The target was a protein from Planctomycetaceae containing a transcriptional coactivator p15 (PC4) C-terminal domain. The binder was a nanobody, numbered here sequentially along its chain.

Target sequence: MTQQNQPIRRLRIGNIGAAIFENRTEEGKTFYNVQFTRGYRTDDGWKNTRSFGKDDLLAHAKLCDQAHSWICEQLQAEPSESIGDSEE

Starting nanobody: EVKLVESGGGLVQPGGSLRLSCAASGSIDNFFYMGWYRQTPGKQRDLVADIDLDGDTDYGDSVKGRFTISRDNTKNTVYLQMNSLKPEDTAVYYCYGFLFAEDPYWGQGTQVTVSS

Here is the predicted structure of the unmutated complex.
Amino acid sequence: MTQQNQPIRRLRIGNIGAAIFENRTEEGKTFYNVQFTRGYRTDDGWKNTRSFGKDDLLAHAKLCDQAHSWICEQLQAEPSESIGDSEE
Amino acid sequence: EVKLVESGGGLVQPGGSLRLSCAASGSIDNFFYMGWYRQTPGKQRDLVADIDLDGDTDYGDSVKGRFTISRDNTKNTVYLQMNSLKPEDTAVYYCYGFLFAEDPYWGQGTQVTVSS
């Protein structure tokens, strides 16, 4: 399985973000992975963490729903040439 | 190898104005947060201003009312209009850009000097 260097899409709610990566299986089928981070400010600028506090959890859950919907839309929009159609 | 490139620094008299610009070189998503920090010798970096992708701003207390941050999302560029400059604004100004799930991006810094 292969992961791109840059995400194909980023989503955000407040300081919670999702980075969506497009990958292909060895057979060439498209699939997506999602990384979630929380941004926080320091004296050295904004940074990412993979840790979430209780007040982040509902936003995180909403962002999961948004990412899932976006991914489903991408998969529906891509025509499939290799879905193993059998003649009827 | 995306770089942030600052411009617009320099020497200015007290009460004067400068406009800083910072643009991303290379192909990258619009930063969620862009902004400026400044550092004087022997001190920690301080927030000057930042702005999120929706245009919401935050300012350091010492610059509120004098500095205005803005961004152009079509160019992935941030601007800092600095008015009513004071000697204590003398510092190296660093542009930065933040994307979720990546280490932040920093410029090389541009010197601003406010002196008679």

The site consisted of strands and adjoining loops, displaying the target's positively charged Arg10, Arg12 and Arg41 and its aromatic Trp46. The nanobody met it with all three CDR loops and some framework. All structures and effects on binding described here came from computation, not experiment.

Each mutant was built on and compared with the incumbent, the best design so far.

## Mutant 1: position 98

With alanine in place of Phe98 in CDR3, the mutant was a poorer predicted binder. The ring had rested against the target's Trp46, Lys47 and Asn48, and without it no reliable complex emerged. A methyl group probably left too much of that surface uncovered.

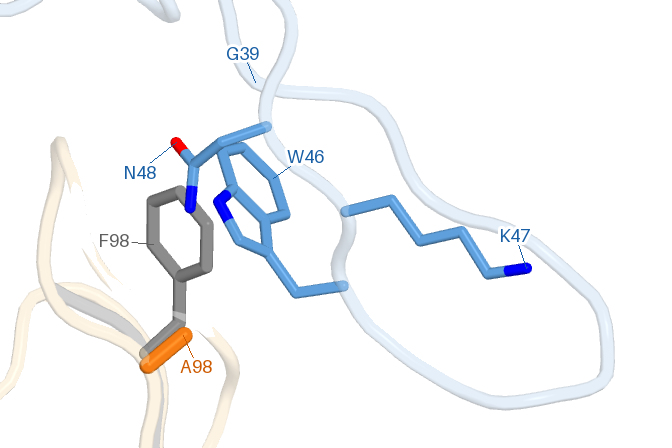
Alanine in place of Phe98 near target Trp46, Lys47 and Asn48, with the old side chain gray, the new one orange and target residues blue. Dashes in these pictures mark polar contacts in a single prediction; a bond that most other predictions lack is treated as absent in the text.

## Mutant 2: positions 32 and 101

Predicted affinity fell with tyrosine in place of Phe32 in CDR1 and threonine in place of Ala101 in CDR3. Tyr32 kept the target's Arg12 but lost Arg10. Thr101 preserved the backbone hydrogen bonds to target Thr37 and Asn48 and added packing against Ala19 and Thr37. Its branched side chain may have crowded the site, though either mutation could have been responsible.

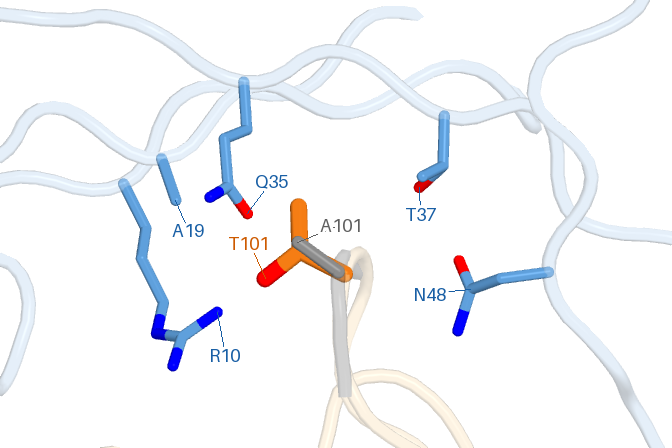
Threonine in place of Ala101, with target Ala19, Gln35, Thr37 and Asn48.

## Mutant 3: positions 98 and 99

Methionine in place of both Phe98 and Leu99 underperformed in silico. Met99 reproduced leucine's packing on target Arg10 and its backbone bond to Asn48, but Met98 retained only Trp46. The neighboring Phe100 also lost its backbone hydrogen bond to target Arg10. Flexible chains may have braced CDR3 less well than the originals.

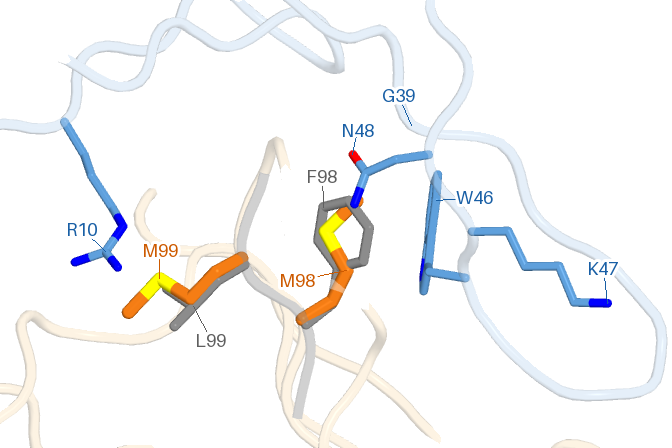
Methionines in place of Phe98 and Leu99, with target Arg10, Trp46, Lys47 and Asn48.

## Mutant 4: positions 33 and 100

Leucine in place of Tyr33, together with arginine in place of Phe100, scored far below the incumbent. Tyr33, in CDR1, had leaned on target Trp46, while Phe100 had lain across Arg12, Asn15, Ile16 and Gly17. The mutant could not be placed with confidence. A positive charge beside the target's arginines was a plausible cause, but was not isolated.

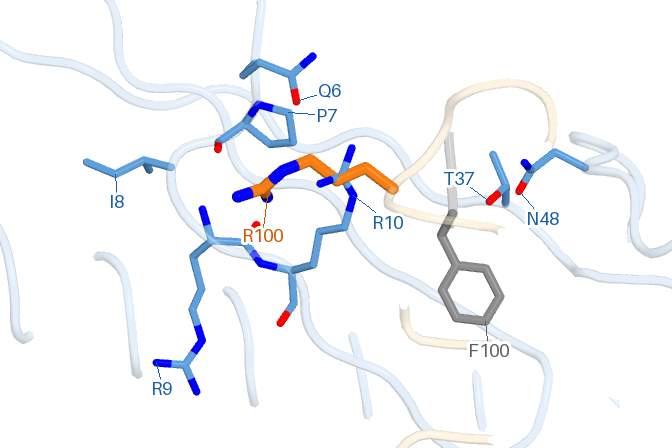
Arginine in place of Phe100, laid onto the earlier pose, with target Arg9, Arg10, Thr37 and Asn48.

## Mutant 5: positions 33 and 100

Aspartate in place of Tyr33 and histidine in place of Phe100 made a much poorer predicted binder, with no dependable binding geometry. Aspartate offers little surface for packing on the target's Trp46, and histidine is smaller and more polar than phenylalanine. Either could have undermined the interface.

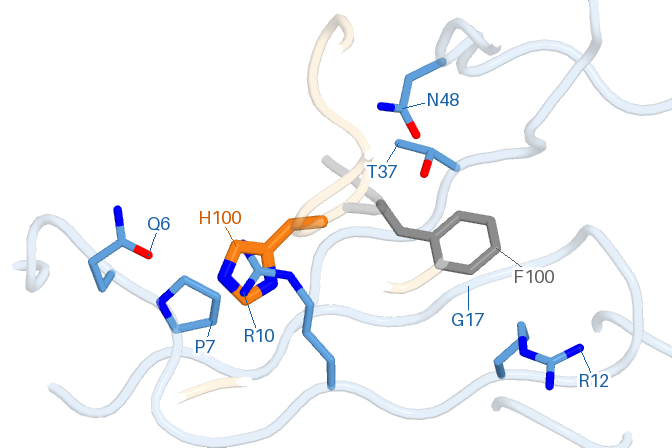
Histidine in place of Phe100, laid onto the earlier pose, with target Arg10, Arg12 and Gly17.

## Mutant 6: positions 53 and 100

With lysine in place of Leu53 and tyrosine in place of Phe100, predicted affinity fell sharply. Leu53, in CDR2, had only grazed the target's Arg12, but lysine there would bring like charges together. The modelled complex was too uncertain to confirm this or to judge the tyrosine.

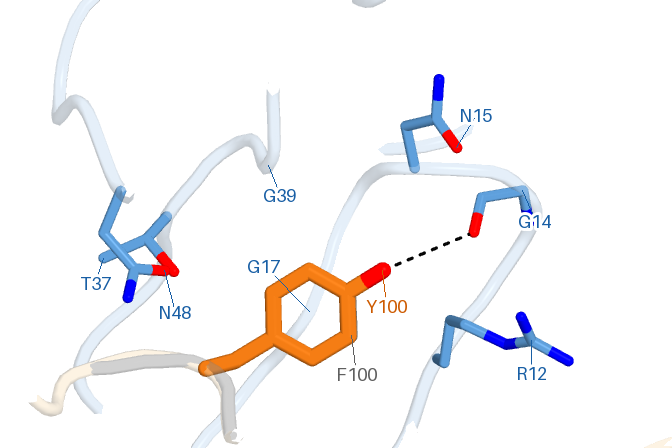
Tyrosine in place of Phe100, with target Arg12, Gly14, Asn15 and Gly17.

## Mutant 7: positions 32 and 100

Arginine in place of Phe32 and tyrosine in place of Phe100 scored about level with the incumbent. Tyr100 kept phenylalanine's contacts, reached target Gly39 and hydrogen-bonded to the backbone of Gly14. Arg32 packed on target Arg12 despite their like charges, so a gain and a penalty may have cancelled. Tyrosine could evidently fit at 100, which cast suspicion on Lys53 in the previous mutant.

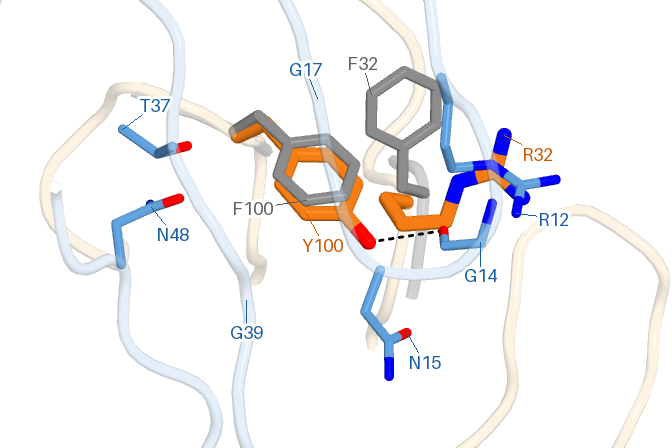
Tyrosine in place of Phe100 and arginine in place of Phe32, with target Arg12, Gly14, Asn15 and Gly39.

## Mutant 8: positions 29 and 96

Phenylalanine in place of both Asp29 and Tyr96 left predicted affinity essentially unchanged. In CDR1, position 29 traded a salt bridge with target Arg10 for packing on Arg9 and Arg10. Phe96 stayed against target Trp46 without tyrosine's hydrogen bond. Elsewhere, the binder's Tyr33 bonded to Asn15 and its Phe98 reached Gly39. The new contacts may have offset the lost ones.

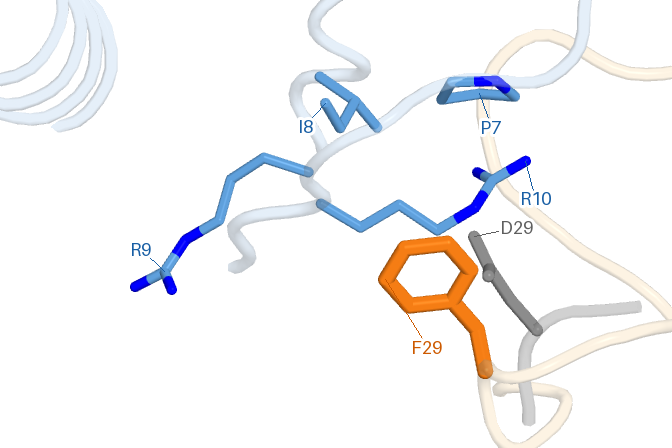
Phenylalanine in place of Asp29, with target Pro7, Ile8, Arg9 and Arg10.

## Mutant 9: positions 32 and 105

The mutant with tyrosine in place of Phe32 and phenylalanine in place of Tyr105 performed like the incumbent in silico. Tyr32 again held only the target's Arg12, and position 105 in CDR3 gave up a marginal contact with Gln6. Since Tyr32 was tolerated here, Thr101 became the likelier liability in mutant 2.

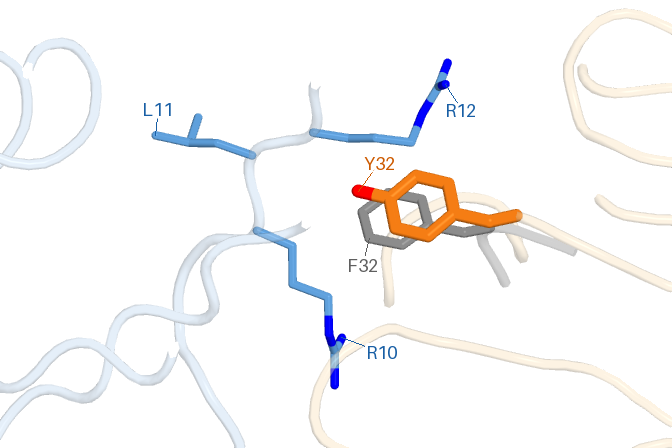
Tyrosine in place of Phe32, with target Arg10, Leu11 and Arg12.

## Mutant 10: positions 102 and 105

Aspartate in place of Glu102 and isoleucine in place of Tyr105 scored below the incumbent. Asp102, in CDR3, kept the salt bridge to target Arg10 and the backbone bond to Asn48, but lost the hydrogen bond to Gln6. Ile105 made no lasting contact. The shorter reach at 102 may have mattered, as may the missing ring at 105.

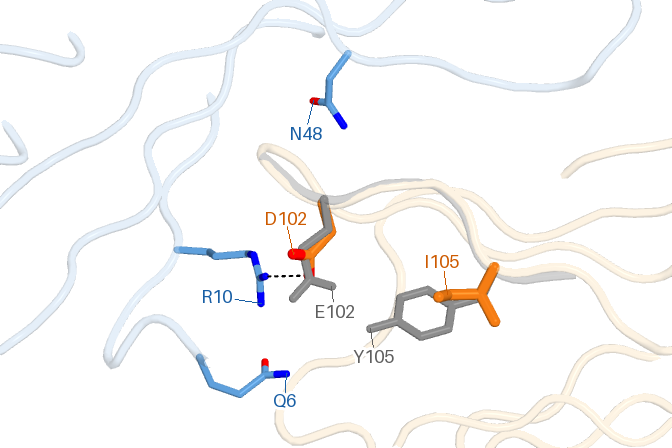
Aspartate in place of Glu102 and isoleucine in place of Tyr105, with target Gln6, Arg10 and Asn48.

## Mutant 11: positions 33 and 58

Methionine in place of Tyr33, with asparagine in place of Asp58, outperformed the incumbent in silico. Met33 still packed on target Trp46, and Asn58 in CDR2 stayed against Arg41 without the salt bridge. The binder's Phe32 shifted from Arg10 to Trp46, its Asp29 packed on Arg10 and its Leu53 settled on Arg12, while framework Tyr37 and Trp106 gave up some contact with the target's loop.

A slimmer residue at 33 may have let the interface resettle, though neither mutation was tested alone. Both were carried forward in the new incumbent.

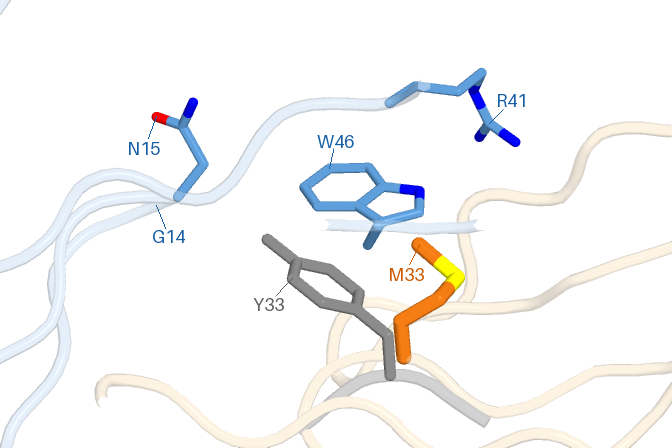
Methionine in place of Tyr33, with target Gly14, Asn15, Arg41 and Trp46.

## Mutant 12: positions 27 and 29

Glycine in place of Ser27 and lysine in place of Asp29 gave a poorer predicted binder. Ser27 had merely brushed target Arg10, whereas Asp29 had formed a salt bridge with it. Neither replacement held a contact, and the binder's Leu53 and Glu102 lost packing on Arg12 and Arg10, respectively. Charge reversal seemed the likelier cause, since uncharged phenylalanine had been tolerated at 29.

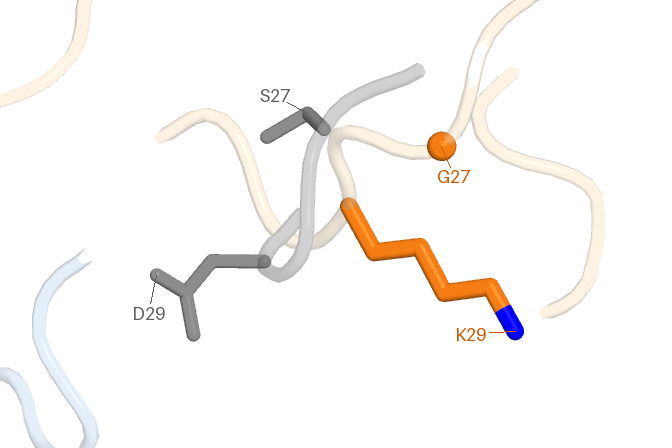
Lysine in place of Asp29 and glycine in place of Ser27, with the old binder laid onto the new pose and no target residue close enough to draw.

## Mutant 13: positions 32 and 100

Predicted affinity dropped steeply with asparagine in place of Phe32 and valine in place of Phe100. Both rings had packed on the target's Arg12 and Asn15, and Phe32 also on Gly14 and Trp46. No convincing complex remained, probably because the smaller side chains could not cover this shared patch.

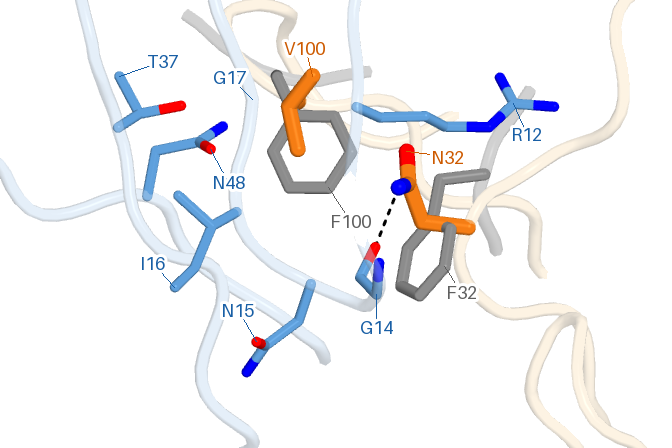
Valine in place of Phe100 and asparagine in place of Phe32, with target Arg12, Gly14, Asn15 and Ile16.

## Mutant 14: positions 26 and 101

Isoleucine in place of Gly26 and methionine in place of Ala101 underperformed badly in silico. Ile26, in CDR1, made no stable contact. Met101 packed on target Ala19, Gln35, Phe36 and Thr37 but lost the backbone bond to Thr37, and the binder's Asp29 let go of Arg10. As with threonine, extra bulk at 101 brought more contacts without benefit, though Ile26 may also have disturbed its loop.

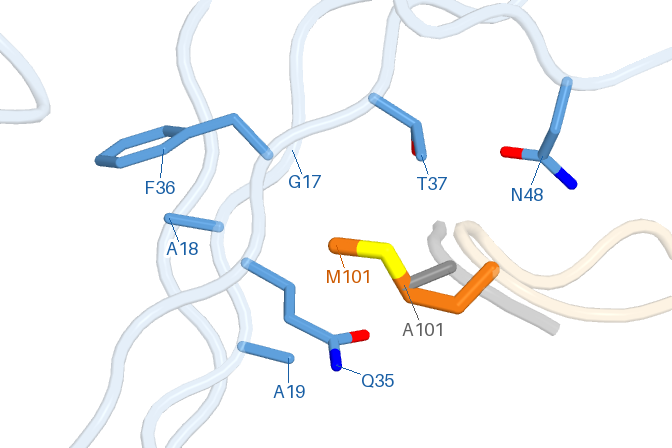
Methionine in place of Ala101, with target Ala19, Gln35, Phe36 and Thr37.

## Mutant 15: positions 26 and 100

With tryptophan in place of Gly26 and leucine in place of Phe100, the mutant scored below the incumbent. Trp26 packed on target Arg10, while the binder's Asp29 lost its salt bridge there. Leu100 kept Arg12, Asn15 and Gly17 but lost Ile16 and the backbone bond to Arg10. Leucine seemed only a partial substitute for the ring, although both mutants lacking Gly26 had also lost the Asp29 bridge.

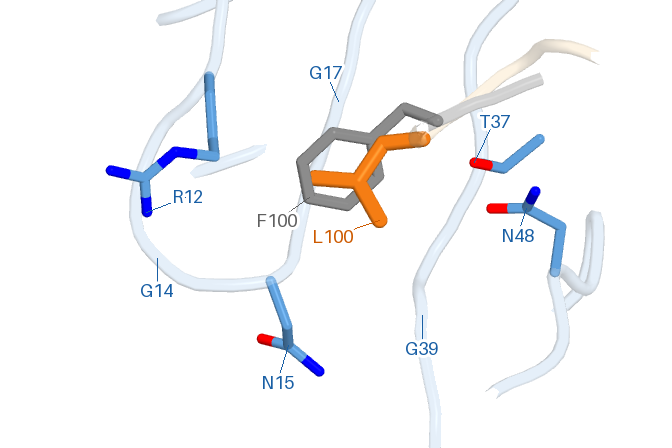
Leucine in place of Phe100, with target Arg12, Gly14, Asn15 and Gly17.

## Mutant 16: position 100

Asparagine in place of Phe100, on its own, made a far poorer predicted binder. The ring's packing from target Arg12 to Gly17 gave way to an unresolved binding mode. This isolated the position's importance and suggested that a small polar amide could not replace a broad aromatic face.

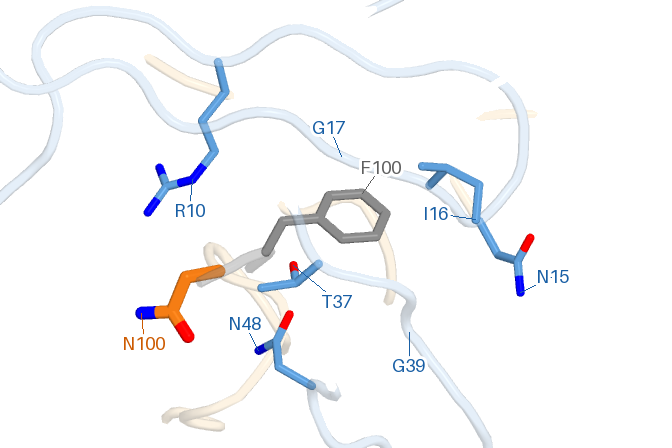
Asparagine in place of Phe100, laid onto the earlier pose, with target Arg10, Asn15, Ile16 and Gly17.

## Mutant 17: positions 33 and 98

Arginine in place of Met33 and leucine in place of Phe98 lowered predicted affinity greatly. Both still touched target Trp46, but Leu98 no longer reached Gly39. The binder's Asp50 lost its salt bridge to Arg41, and its Phe32 left Arg12. Arg33 may have competed for Asp50 or repelled the target's Arg41, and the missing ring could have contributed.

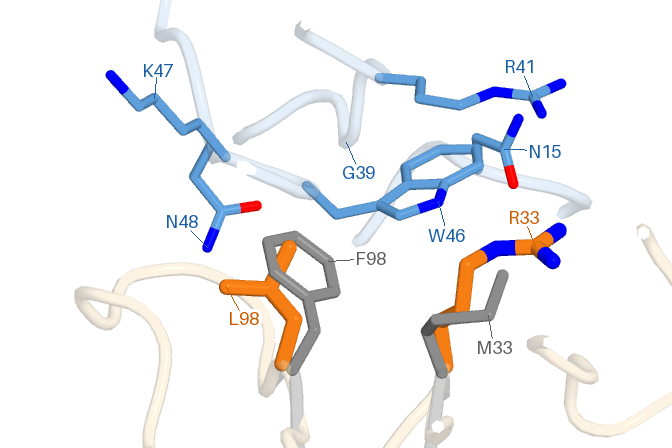
Leucine in place of Phe98 and arginine in place of Met33, with target Gly39, Arg41 and Trp46.

## Mutant 18: position 53

Arginine in place of Leu53 scored far below the incumbent. Leucine's packing on target Arg12 became a close approach of positive charges, and the binder's Asp29 lost its salt bridge to Arg10. Repulsion would explain both this result and the one with Lys53.

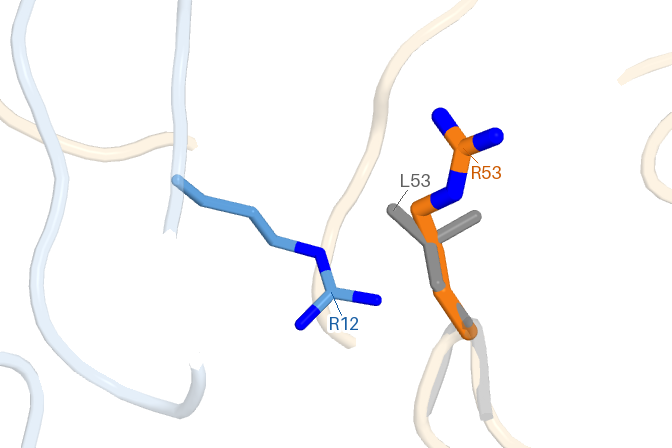
Arginine in place of Leu53, with target Arg12.

## Mutant 19: position 102

Predicted affinity rose with glutamine in place of Glu102. The residue gave up its salt bridge to target Arg10 but kept its backbone bond to Asn48. It now packed on Gln4 and hydrogen-bonded to Gln6 and the backbone of Asn5, while the binder's Glu1 and Asp103 gained contacts with Gln3 and Gln4, respectively. An amide both donates and accepts hydrogen bonds, which probably suited this polar N-terminal stretch. The mutation was kept.

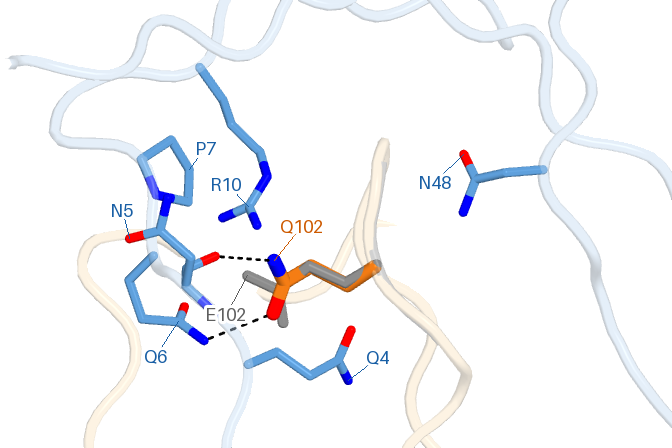
Glutamine in place of Glu102, with target Gln4, Asn5, Gln6 and Arg10.

## What the predictions favored

The best design combined Met33, Asn58 and Gln102. It was a far better predicted binder than the starting nanobody, with a confidently modelled interface.

Final nanobody: EVKLVESGGGLVQPGGSLRLSCAASGSIDNFFMMGWYRQTPGKQRDLVADIDLDGDTNYGDSVKGRFTISRDNTKNTVYLQMNSLKPEDTAVYYCYGFLFAQDPYWGQGTQVTVSS

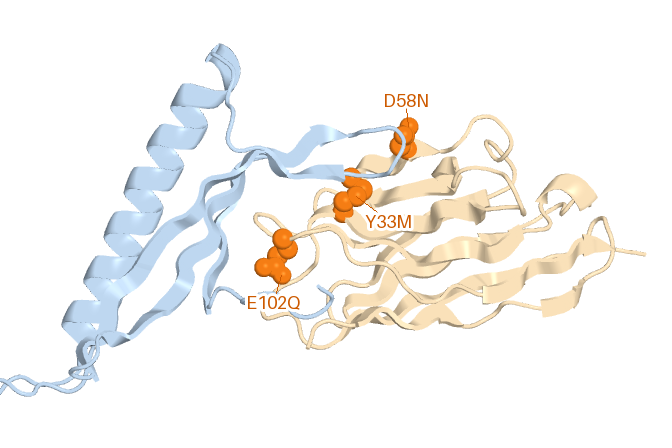
The whole final complex, with the target pale blue, the binder pale orange and side chains that differ from the start as orange spheres.

CDR3 carried the core of the interface, with backbone hydrogen bonds from positions 99 to 102 to the target's Arg10, Thr37 and Asn48. The predictions favored phenylalanine at 98 against target Trp46, phenylalanine or possibly tyrosine at 100 beside Arg12, small alanine at 101, and glutamine at 102 facing the target's N-terminus. Around that core, they favored leucine at 53 and the pairing of Met33 with Asn58, while position 32 was more permissive.

The binder's Asp29, Asp54 and Asp50 paired with target Arg10, Arg12 and Arg41, respectively, although the last two aspartates were never varied. Salt bridges were not always needed, since both improvements surrendered one. The predictions argued against positive charge at 53, and probably at 29 and 33, against losing the rings at 98 and 100, and, less certainly, against bulk at 26 and 101.